# Reading a Binder Interface: A Minibinder on a PLAT/LH2 Domain

The surface covered by this binder is a patch of strands edged by loops. Its middle is greasy, one side carries positive charge, and the far side has an exposed tryptophan, prolines and several acids. It belongs to a PLAT/LH2 domain-containing protein from an unclassified Polyangium. The binder is a 91-residue helical minibinder. All structures and binding effects here are computed estimates, and only experiments could confirm them.

Target sequence: MARDYLISARTCSVEDADNDDSYIYLTINGSTGRLNNHHLHSPSRDDFETGATDVYRINAPNLGTIRNMIVRISGNDGWCFEWIKVTDVATGANWRVTYNAFIDGDSEWPPIVYCPLEGRHEGVCSAQ

Starting binder sequence: NELIERLLKLFEKFLKEIRERLKKGSITKKELKKEFRDIFTLLYDLFIEKVAYNEDEDQEEFFSVLSKLYRKEYKKIYKENFEEKEEEEEQ

Folding the sequences together gives this model.
Amino acid sequence: MARDYLISARTCSVEDADNDDSYIYLTINGSTGRLNNHHLHSPSRDDFETGATDVYRINAPNLGTIRNMIVRISGNDGWCFEWIKVTDVATGANWRVTYNAFIDGDSEWPPIVYCPLEGRHEGVCSAQ
Amino acid sequence: NELIERLLKLFEKFLKEIRERLKKGSITKKELKKEFRDIFTLLYDLFIEKVAYNEDEDQEEFFSVLSKLYRKEYKKIYKENFEEKEEEEEQ
Repeated sequence: MARDYLISARTCSVEDADNDDSYIYLTINGSTGRLNNHHLHSPSRDDFETGATDVYRINAPNLGTIRNMIVRISGNDGWCFEWIKVTDVATGANWRVTYNAFIDGDSEWPPIVYCPLEGRHEGVCSAQ
Repeated sequence: NELIERLLKLFEKFLKEIRERLKKGSITKKELKKEFRDIFTLLYDLFIEKVAYNEDEDQEEFFSVLSKLYRKEYKKIYKENFEEKEEEEEQ
């Protein structure tokens, strides 16, 4: 059963926080389904500008309760994000994960951030 | 975990191939970074396709095991091939 979700992503307000030349992929693991490697992109505008909140409306399998989110970056640029929030449009249920740091493909770290919810509606991400 | 062990073998094979290319002088700093990112992405995709969305412990084990190895080997290879300064660090 397909459901509508809003994905909200807040880019940090620090210099160079924005992402211009790289792709951001979001995976959401839920209790009943998964959104896998979804490309967060709006064809009609610039995404992930410094200090901005971008909102994406997507149609996905029913995810149930969100268990974790995984953020992956492709390309040479970095992205500093404060938080990502997923809202089930039908119910208003929402889950937020917080990072407040860079995900950076130009480092000795894997280009991925893991954000467990641990049964809560608020979670903290960690670099891998 | 049999899946993670298989992925580790693939990563070891990748490391061998990267070191052979480095001996020939055929890979730059930028290409090394890209190759590491690409292999990690491949291993992640192979893993996530097989692990259930509700198996948090298996997902966390993947990140713990593979990410640690990634960081260790990337640093080691980079230092051996691209750094002219010696670093002496005690743990």

On the target, Ile70, Ile112 and Tyr114 form the greasy middle. Arg34, Arg67 and Arg72 supply positive charge, while Trp109, Pro110 and Pro111 sit near the acids Asp106 and Glu108. The binder answers with helix 2, a short loop and helix 3. Each mutant below is compared with the incumbent, the best design at that point, which at first is the starting design.

## 1. p.Tyr53Pro

Binder Tyr53 sits in the loop between helices 2 and 3. In the incumbent it lay across target residues Asn29 to Arg34, and its side chain hydrogen-bonded to the backbone of Thr32.

Against the target, the p.Tyr53Pro variant was predicted to perform far worse than the incumbent, which stayed in place. Pro53 still met Asn29, Gly33 and Arg34, but the other contacts went, including the hydrogen bond. Proline is smaller and has no hydroxyl, which probably explains much of the loss.

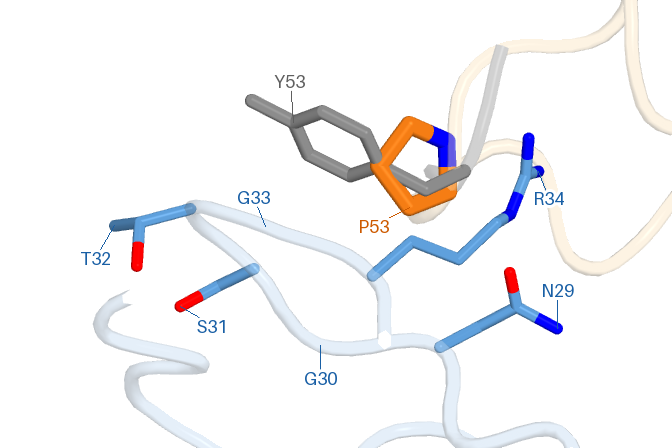
Close-up of p.Tyr53Pro, with the old side chain in gray, the new one in orange and target residues Asn29 to Arg34 in blue. Only one of the repeated predictions is pictured each time, with dashes for its possible hydrogen bonds; the text counts only contacts that most of the models share.

## 2. p.Asp56Gln

Asp56, near the start of helix 3, formed a salt bridge with target Arg67. The substitution kept a polar side chain but removed its charge.

p.Asp56Gln on the target: a probable impairment, by prediction, and the incumbent was kept. Gln56 hydrogen-bonded to Asn68 instead, and binder Asn54 lost its contact with Arg67. The likely reason is that a neutral side chain cannot replace the charge pairing with arginine.

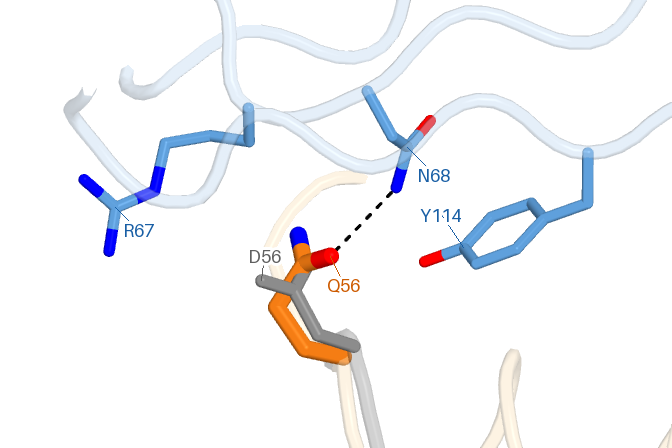
Close-up of p.Asp56Gln with target residues Arg67, Asn68 and Tyr114.

## 3. p.Tyr70Phe

Tyr70, on helix 3, rested against target Trp109 and Pro110. This substitution removed only its hydroxyl.

As I read the prediction, p.Tyr70Phe was a loss for binding, so the incumbent stood. Phe70 kept Trp109 but lost Pro110, and neighboring Tyr74 lost Glu108. The ring alone was apparently not enough; the more polar tyrosine may suit this partly exposed edge better.

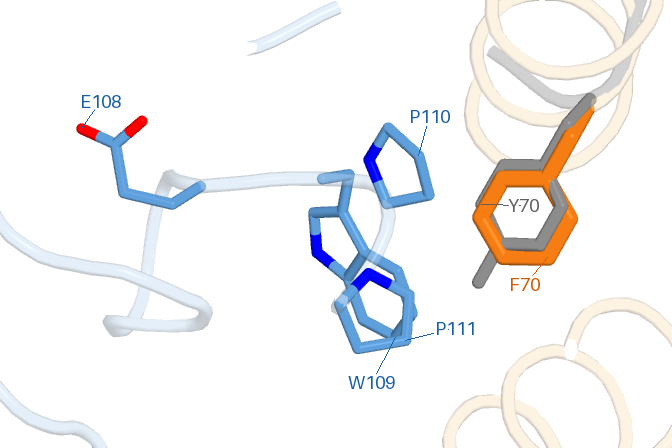
Close-up of p.Tyr70Phe with target residues Glu108, Trp109, Pro110 and Pro111.

## 4. p.Arg37Gln, p.Glu60Trp, p.Phe63Tyr and p.Arg71Trp

Four substitutions came together. Arg37 hydrogen-bonded to Asn76 and to the backbone of Gly75 and Gly105, and touched Pro111. Glu60 met Tyr114, Phe63 filled the greasy middle, and Arg71 reached Trp109, Pro110 and the backbone of Gln128.

Against the target, this variant was predicted to perform far worse than the incumbent, which remained. The model could not place the mutant reliably, so there are no new contacts to interpret. Losing the charge of Arg37 may have contributed, but the four effects cannot be separated.

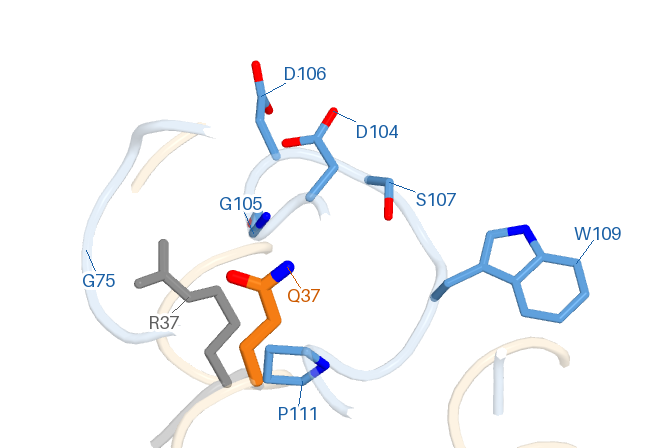
Close-up of p.Arg37Gln, laid onto the earlier design's pose, with target residues including Gly75, Gly105, Asp106, Trp109 and Pro111.

## 5. p.Val51Ile

Val51 is a loop residue whose backbone hydrogen-bonded to target Arg34. The substitution added one carbon to its side chain.

p.Val51Ile on the target: a probable impairment, by prediction, and the incumbent carried on. Ile51 made only marginal contact with Arg34, while the backbone of neighboring Ala52 took up a hydrogen bond to it. The extra bulk may have shifted the loop, though the contacts do not settle the matter.

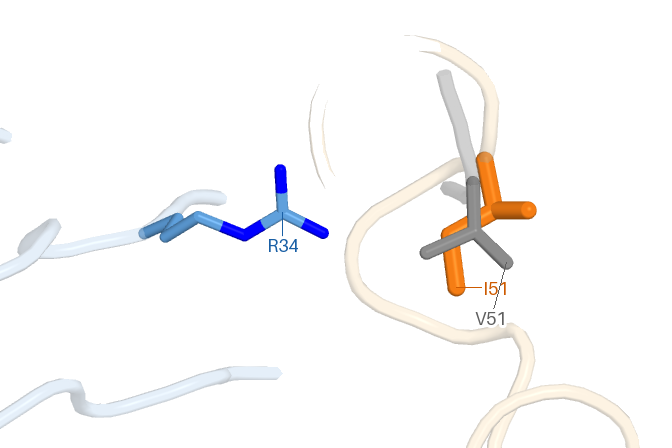
Close-up of p.Val51Ile with target residue Arg34.

## 6. p.Tyr53Asp

This mutant returned to Tyr53, with its broad contact along Asn29 to Arg34, and put a short, negatively charged side chain there.

As I read the prediction, p.Tyr53Asp was a large loss for binding, and the incumbent did not change. No dependable placement emerged for Asp53. Arg34 might seem to invite an acid, but aspartate lacks the large aromatic surface that tyrosine spread over this strip, as proline did.

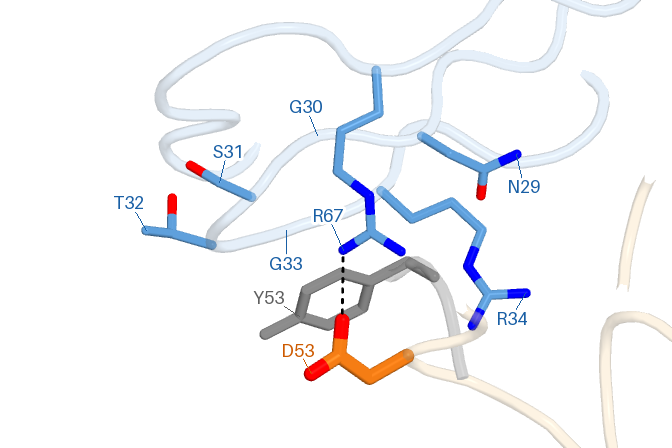
Close-up of p.Tyr53Asp with target residues Asn29 to Arg34 and Arg67.

## 7. p.Lys33Thr, p.Tyr53Leu, p.Gln59Asn and p.Tyr70Met

Here Lys33 had been lying against Gly105 and Asp106, Tyr53 against the Asn29 to Arg34 strip, and Tyr70 against Trp109 and Pro110. Gln59 had hydrogen-bonded to Asn29 and Asn68.

Against the target, the combined variant was predicted to perform far worse than the incumbent, which was retained. Again the modelled placement was too uncertain to read contacts from. Two aromatic side chains were lost at once, a plausible cause, but no single substitution can be blamed.

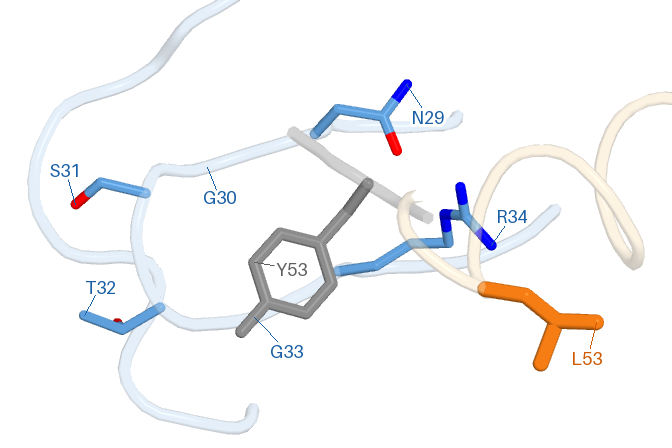
Close-up of p.Tyr53Leu, laid onto the earlier design's pose, with target residues Asn29 to Arg34.

## 8. p.Tyr70Met

This mutant tested methionine at position 70 alone, replacing the tyrosine that rested against Trp109 and Pro110.

p.Tyr70Met on the target: a probable and large impairment, by prediction, leaving the incumbent as it was. Met70 had only a weak touch on Trp109. Phe36 and Phe40 moved onto Trp109, but Asp45 lost its hydrogen bond to Asn37. Methionine is greasy yet has no ring to set against tryptophan, which probably mattered.

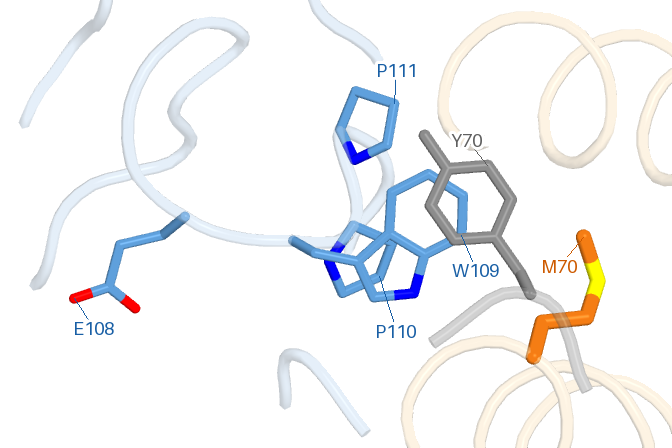
Close-up of p.Tyr70Met with target residues Glu108, Trp109, Pro110 and Pro111.

## 9. p.Tyr70Lys

The same tyrosine was next exchanged for lysine, a long, positively charged side chain, beside Trp109 and Pro110.

As I read the prediction, p.Tyr70Lys was a loss for binding, and the incumbent held. Lys70 touched Trp109 and hydrogen-bonded to its backbone, but contact with Pro110 vanished, as it had with phenylalanine and methionine. One new hydrogen bond probably did not make up for the lost aromatic surface.

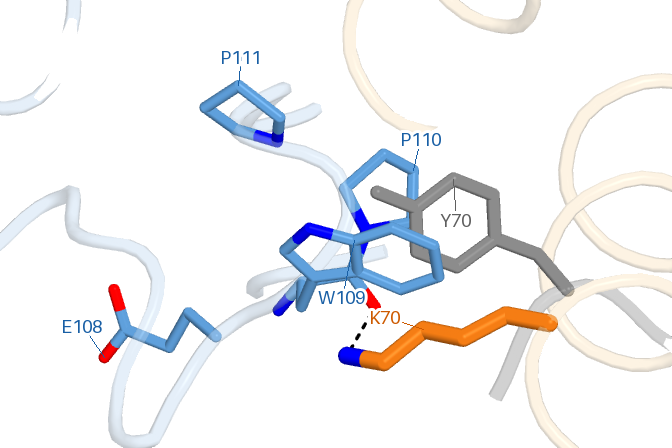
Close-up of p.Tyr70Lys with target residues Glu108, Trp109, Pro110 and Pro111.

## 10. p.Tyr44His

Tyr44, on helix 2, lay against Ile70 and Ile112 in the greasy middle. Histidine is also a ring, but smaller and more polar.

Against the target, the p.Tyr44His variant was predicted to perform worse than the incumbent, which stayed. His44 still met both isoleucines, while Glu60 lost its hydrogen bond to Tyr114 and Arg71 lost its own to Gln128. A smaller, more polar ring probably covers isoleucine less well.

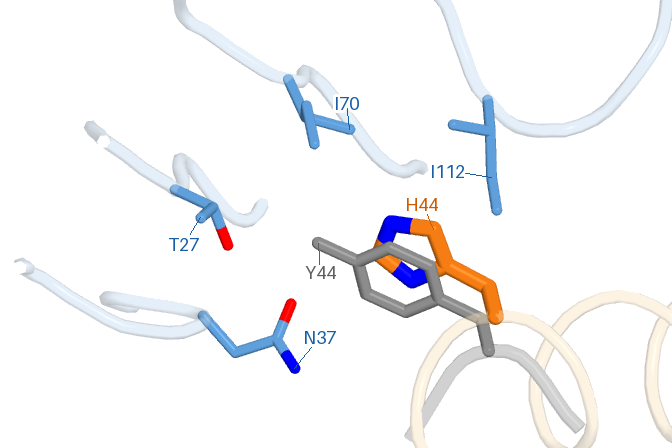
Close-up of p.Tyr44His with target residues Thr27, Asn37, Ile70 and Ile112.

## 11. p.Ile48Met

Ile48 sits at the end of helix 2, where it touched Arg34 and its backbone hydrogen-bonded to that residue. The substitution traded a branched side chain for a longer, more flexible one.

p.Ile48Met on the target: a probable improvement, by prediction, and this mutant became the new incumbent. Met48 kept both interactions, and the backbone of Ala52 added a hydrogen bond to Arg34. Two contacts elsewhere were lost, so the contacts explain the gain only in part.

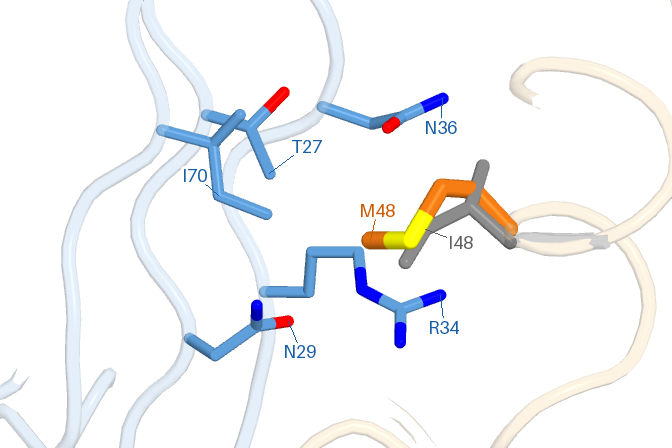
Close-up of p.Ile48Met with target residues Thr27, Asn29, Arg34, Asn36 and Ile70.

## 12. p.Arg71Lys

Arg71, on helix 3, lay against Trp109 and Pro110 and hydrogen-bonded to the backbone of Gln128. Lysine kept the positive charge.

As I read the prediction, p.Arg71Lys was a loss for binding, so the Met48 design remained the incumbent. Lys71 preserved those contacts and even reached Glu108, though Lys33 and Ala52 each lost one. The contacts at position 71 do not explain the result; perhaps arginine's flat end group suits Trp109 better.

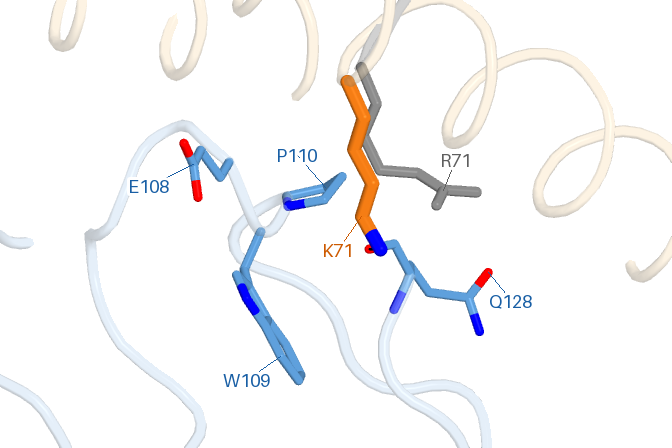
Close-up of p.Arg71Lys with target residues Glu108, Trp109, Pro110 and Gln128.

## 13. p.Lys33Arg, p.Asp45Arg, p.Phe63Trp and p.Tyr70Lys

In the incumbent, Lys33 formed a salt bridge with Asp106, Asp45 hydrogen-bonded to Asn37, Phe63 filled the middle, and Tyr70 covered Trp109 and Pro110.

Against the target, this four-part variant was predicted to perform far worse than the incumbent, which was kept. Trp63 held its predecessor's contacts, but Arg33 touched its surroundings only weakly and Arg45 sat near Arg72. That clash of like charges may have hurt, as may Lys70, though the shares are unknown.

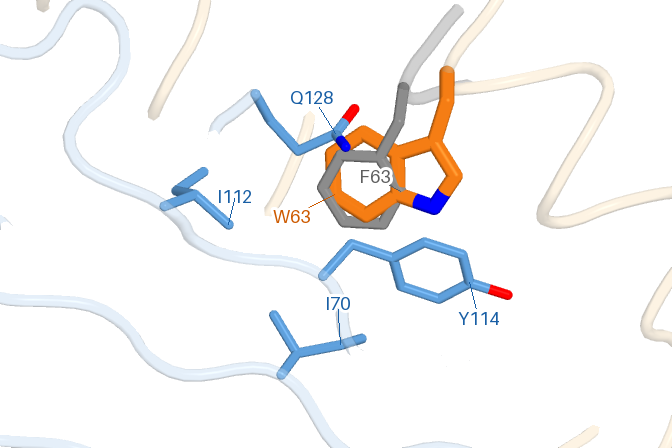
Close-up of p.Phe63Trp with target residues Ile70, Ile112, Tyr114 and Gln128.

## 14. p.Gln59Ile

Gln59, on helix 3, hydrogen-bonded to Asn29 and Asn68. Isoleucine gave up that polarity.

p.Gln59Ile on the target: a probable improvement, by prediction, and the mutant became the incumbent, carrying Met48 and Ile59. Ile59 lay against Tyr114, while Asp56 picked up a hydrogen bond to Asn68. Greasy contact with Tyr114 probably outweighed the lost hydrogen bonds.

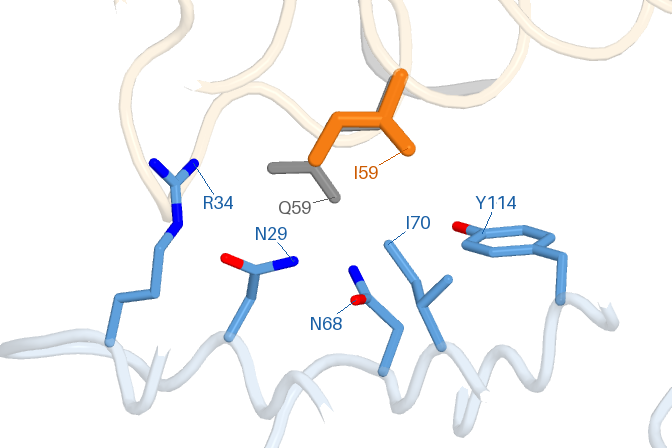
Close-up of p.Gln59Ile with target residues Asn29, Arg34, Asn68, Ile70 and Tyr114.

## 15. p.Tyr74Ala

Tyr74, further along helix 3, rested against Glu108. Alanine cut the side chain to a stub.

As I read the prediction, p.Tyr74Ala was a loss for binding, and the incumbent was unchanged. Ala74 hardly reached Glu108, and Asp56 lost its hydrogen bond to Asn68. The simplest reading is that alanine is too small to cover this edge.

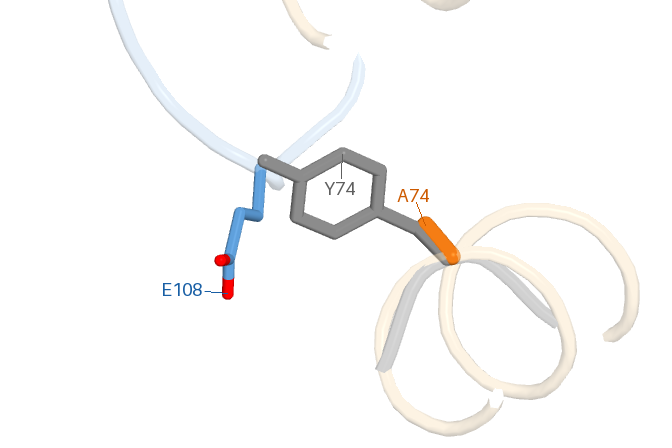
Close-up of p.Tyr74Ala with target residue Glu108.

## 16. p.Lys33Asn, p.Glu60Arg, p.Arg71His and p.Lys75Arg

Lys33 touched Asp106, Glu60 met Tyr114, and Arg71 reached Trp109, Pro110 and Gln128. Lys75 had no steady partner on the target.

Against the target, the combined variant was predicted to perform better than the incumbent and replaced it. Asn33 hydrogen-bonded to Asp106, Arg60 formed a salt bridge with Glu118, His71 met Glu108 and Trp109, and Arg75 formed a salt bridge with Glu108. Better charge matching to the target's acids is a likely theme, but the gain belongs to the set.

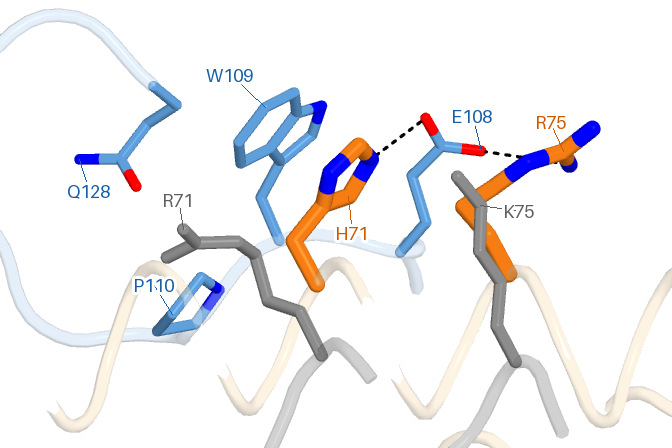
Close-up of p.Arg71His and p.Lys75Arg with target residues Glu108, Trp109, Pro110 and Gln128.

## The final design

The last mutant was the best overall, predicted to be far better than the starting design. It carries Asn33, Met48, Ile59, Arg60, His71 and Arg75.

Final binder sequence: NELIERLLKLFEKFLKEIRERLKKGSITKKELNKEFRDIFTLLYDLFMEKVAYNEDEDIREFFSVLSKLYHKEYRKIYKENFEEKEEEEEQ

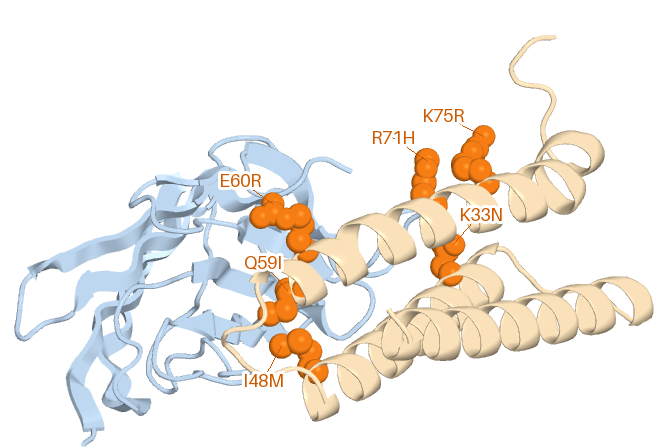
The whole final complex, with the target in pale blue, the binder in pale orange and the side chains that differ from the start as orange spheres.

## What this target wants from a binder

The predictions favor large aromatics at two anchor points. Position 53 needs tyrosine along Asn29 to Arg34: proline and aspartate each fared far worse, and leucine was present in a failed combination. Position 70 also needs tyrosine, against Trp109 and Pro110, since phenylalanine, methionine and lysine all fell short. Tyrosine is likewise favored over histidine at 44 and over alanine at 74.

The greasy middle rewards greasy partners. Isoleucine at 59 was favored beside Tyr114, and methionine at 48 near Arg34 and Ile70. Phe63 fills the center; tyrosine and tryptophan there appeared only in failed combinations, so their own effects remain open. Val51 is best left alone, as even isoleucine was predicted to hurt.

Charge should be matched by region. Facing Arg67, keep aspartate at 56. Asp45 pairs with Arg72 in the final model, and arginine there is a risk, though it was tested only in company. Facing Asp106, Glu108 and Glu118, asparagine at 33, arginine at 60 and 75, and histidine at 71 were favored as a group, with Lys30 also pairing with Asp106. Lysine at 71 was disfavored on its own, so positive charge by itself is not enough there. Above all, the predictions advise against shrinking the aromatic anchors or setting like charges face to face.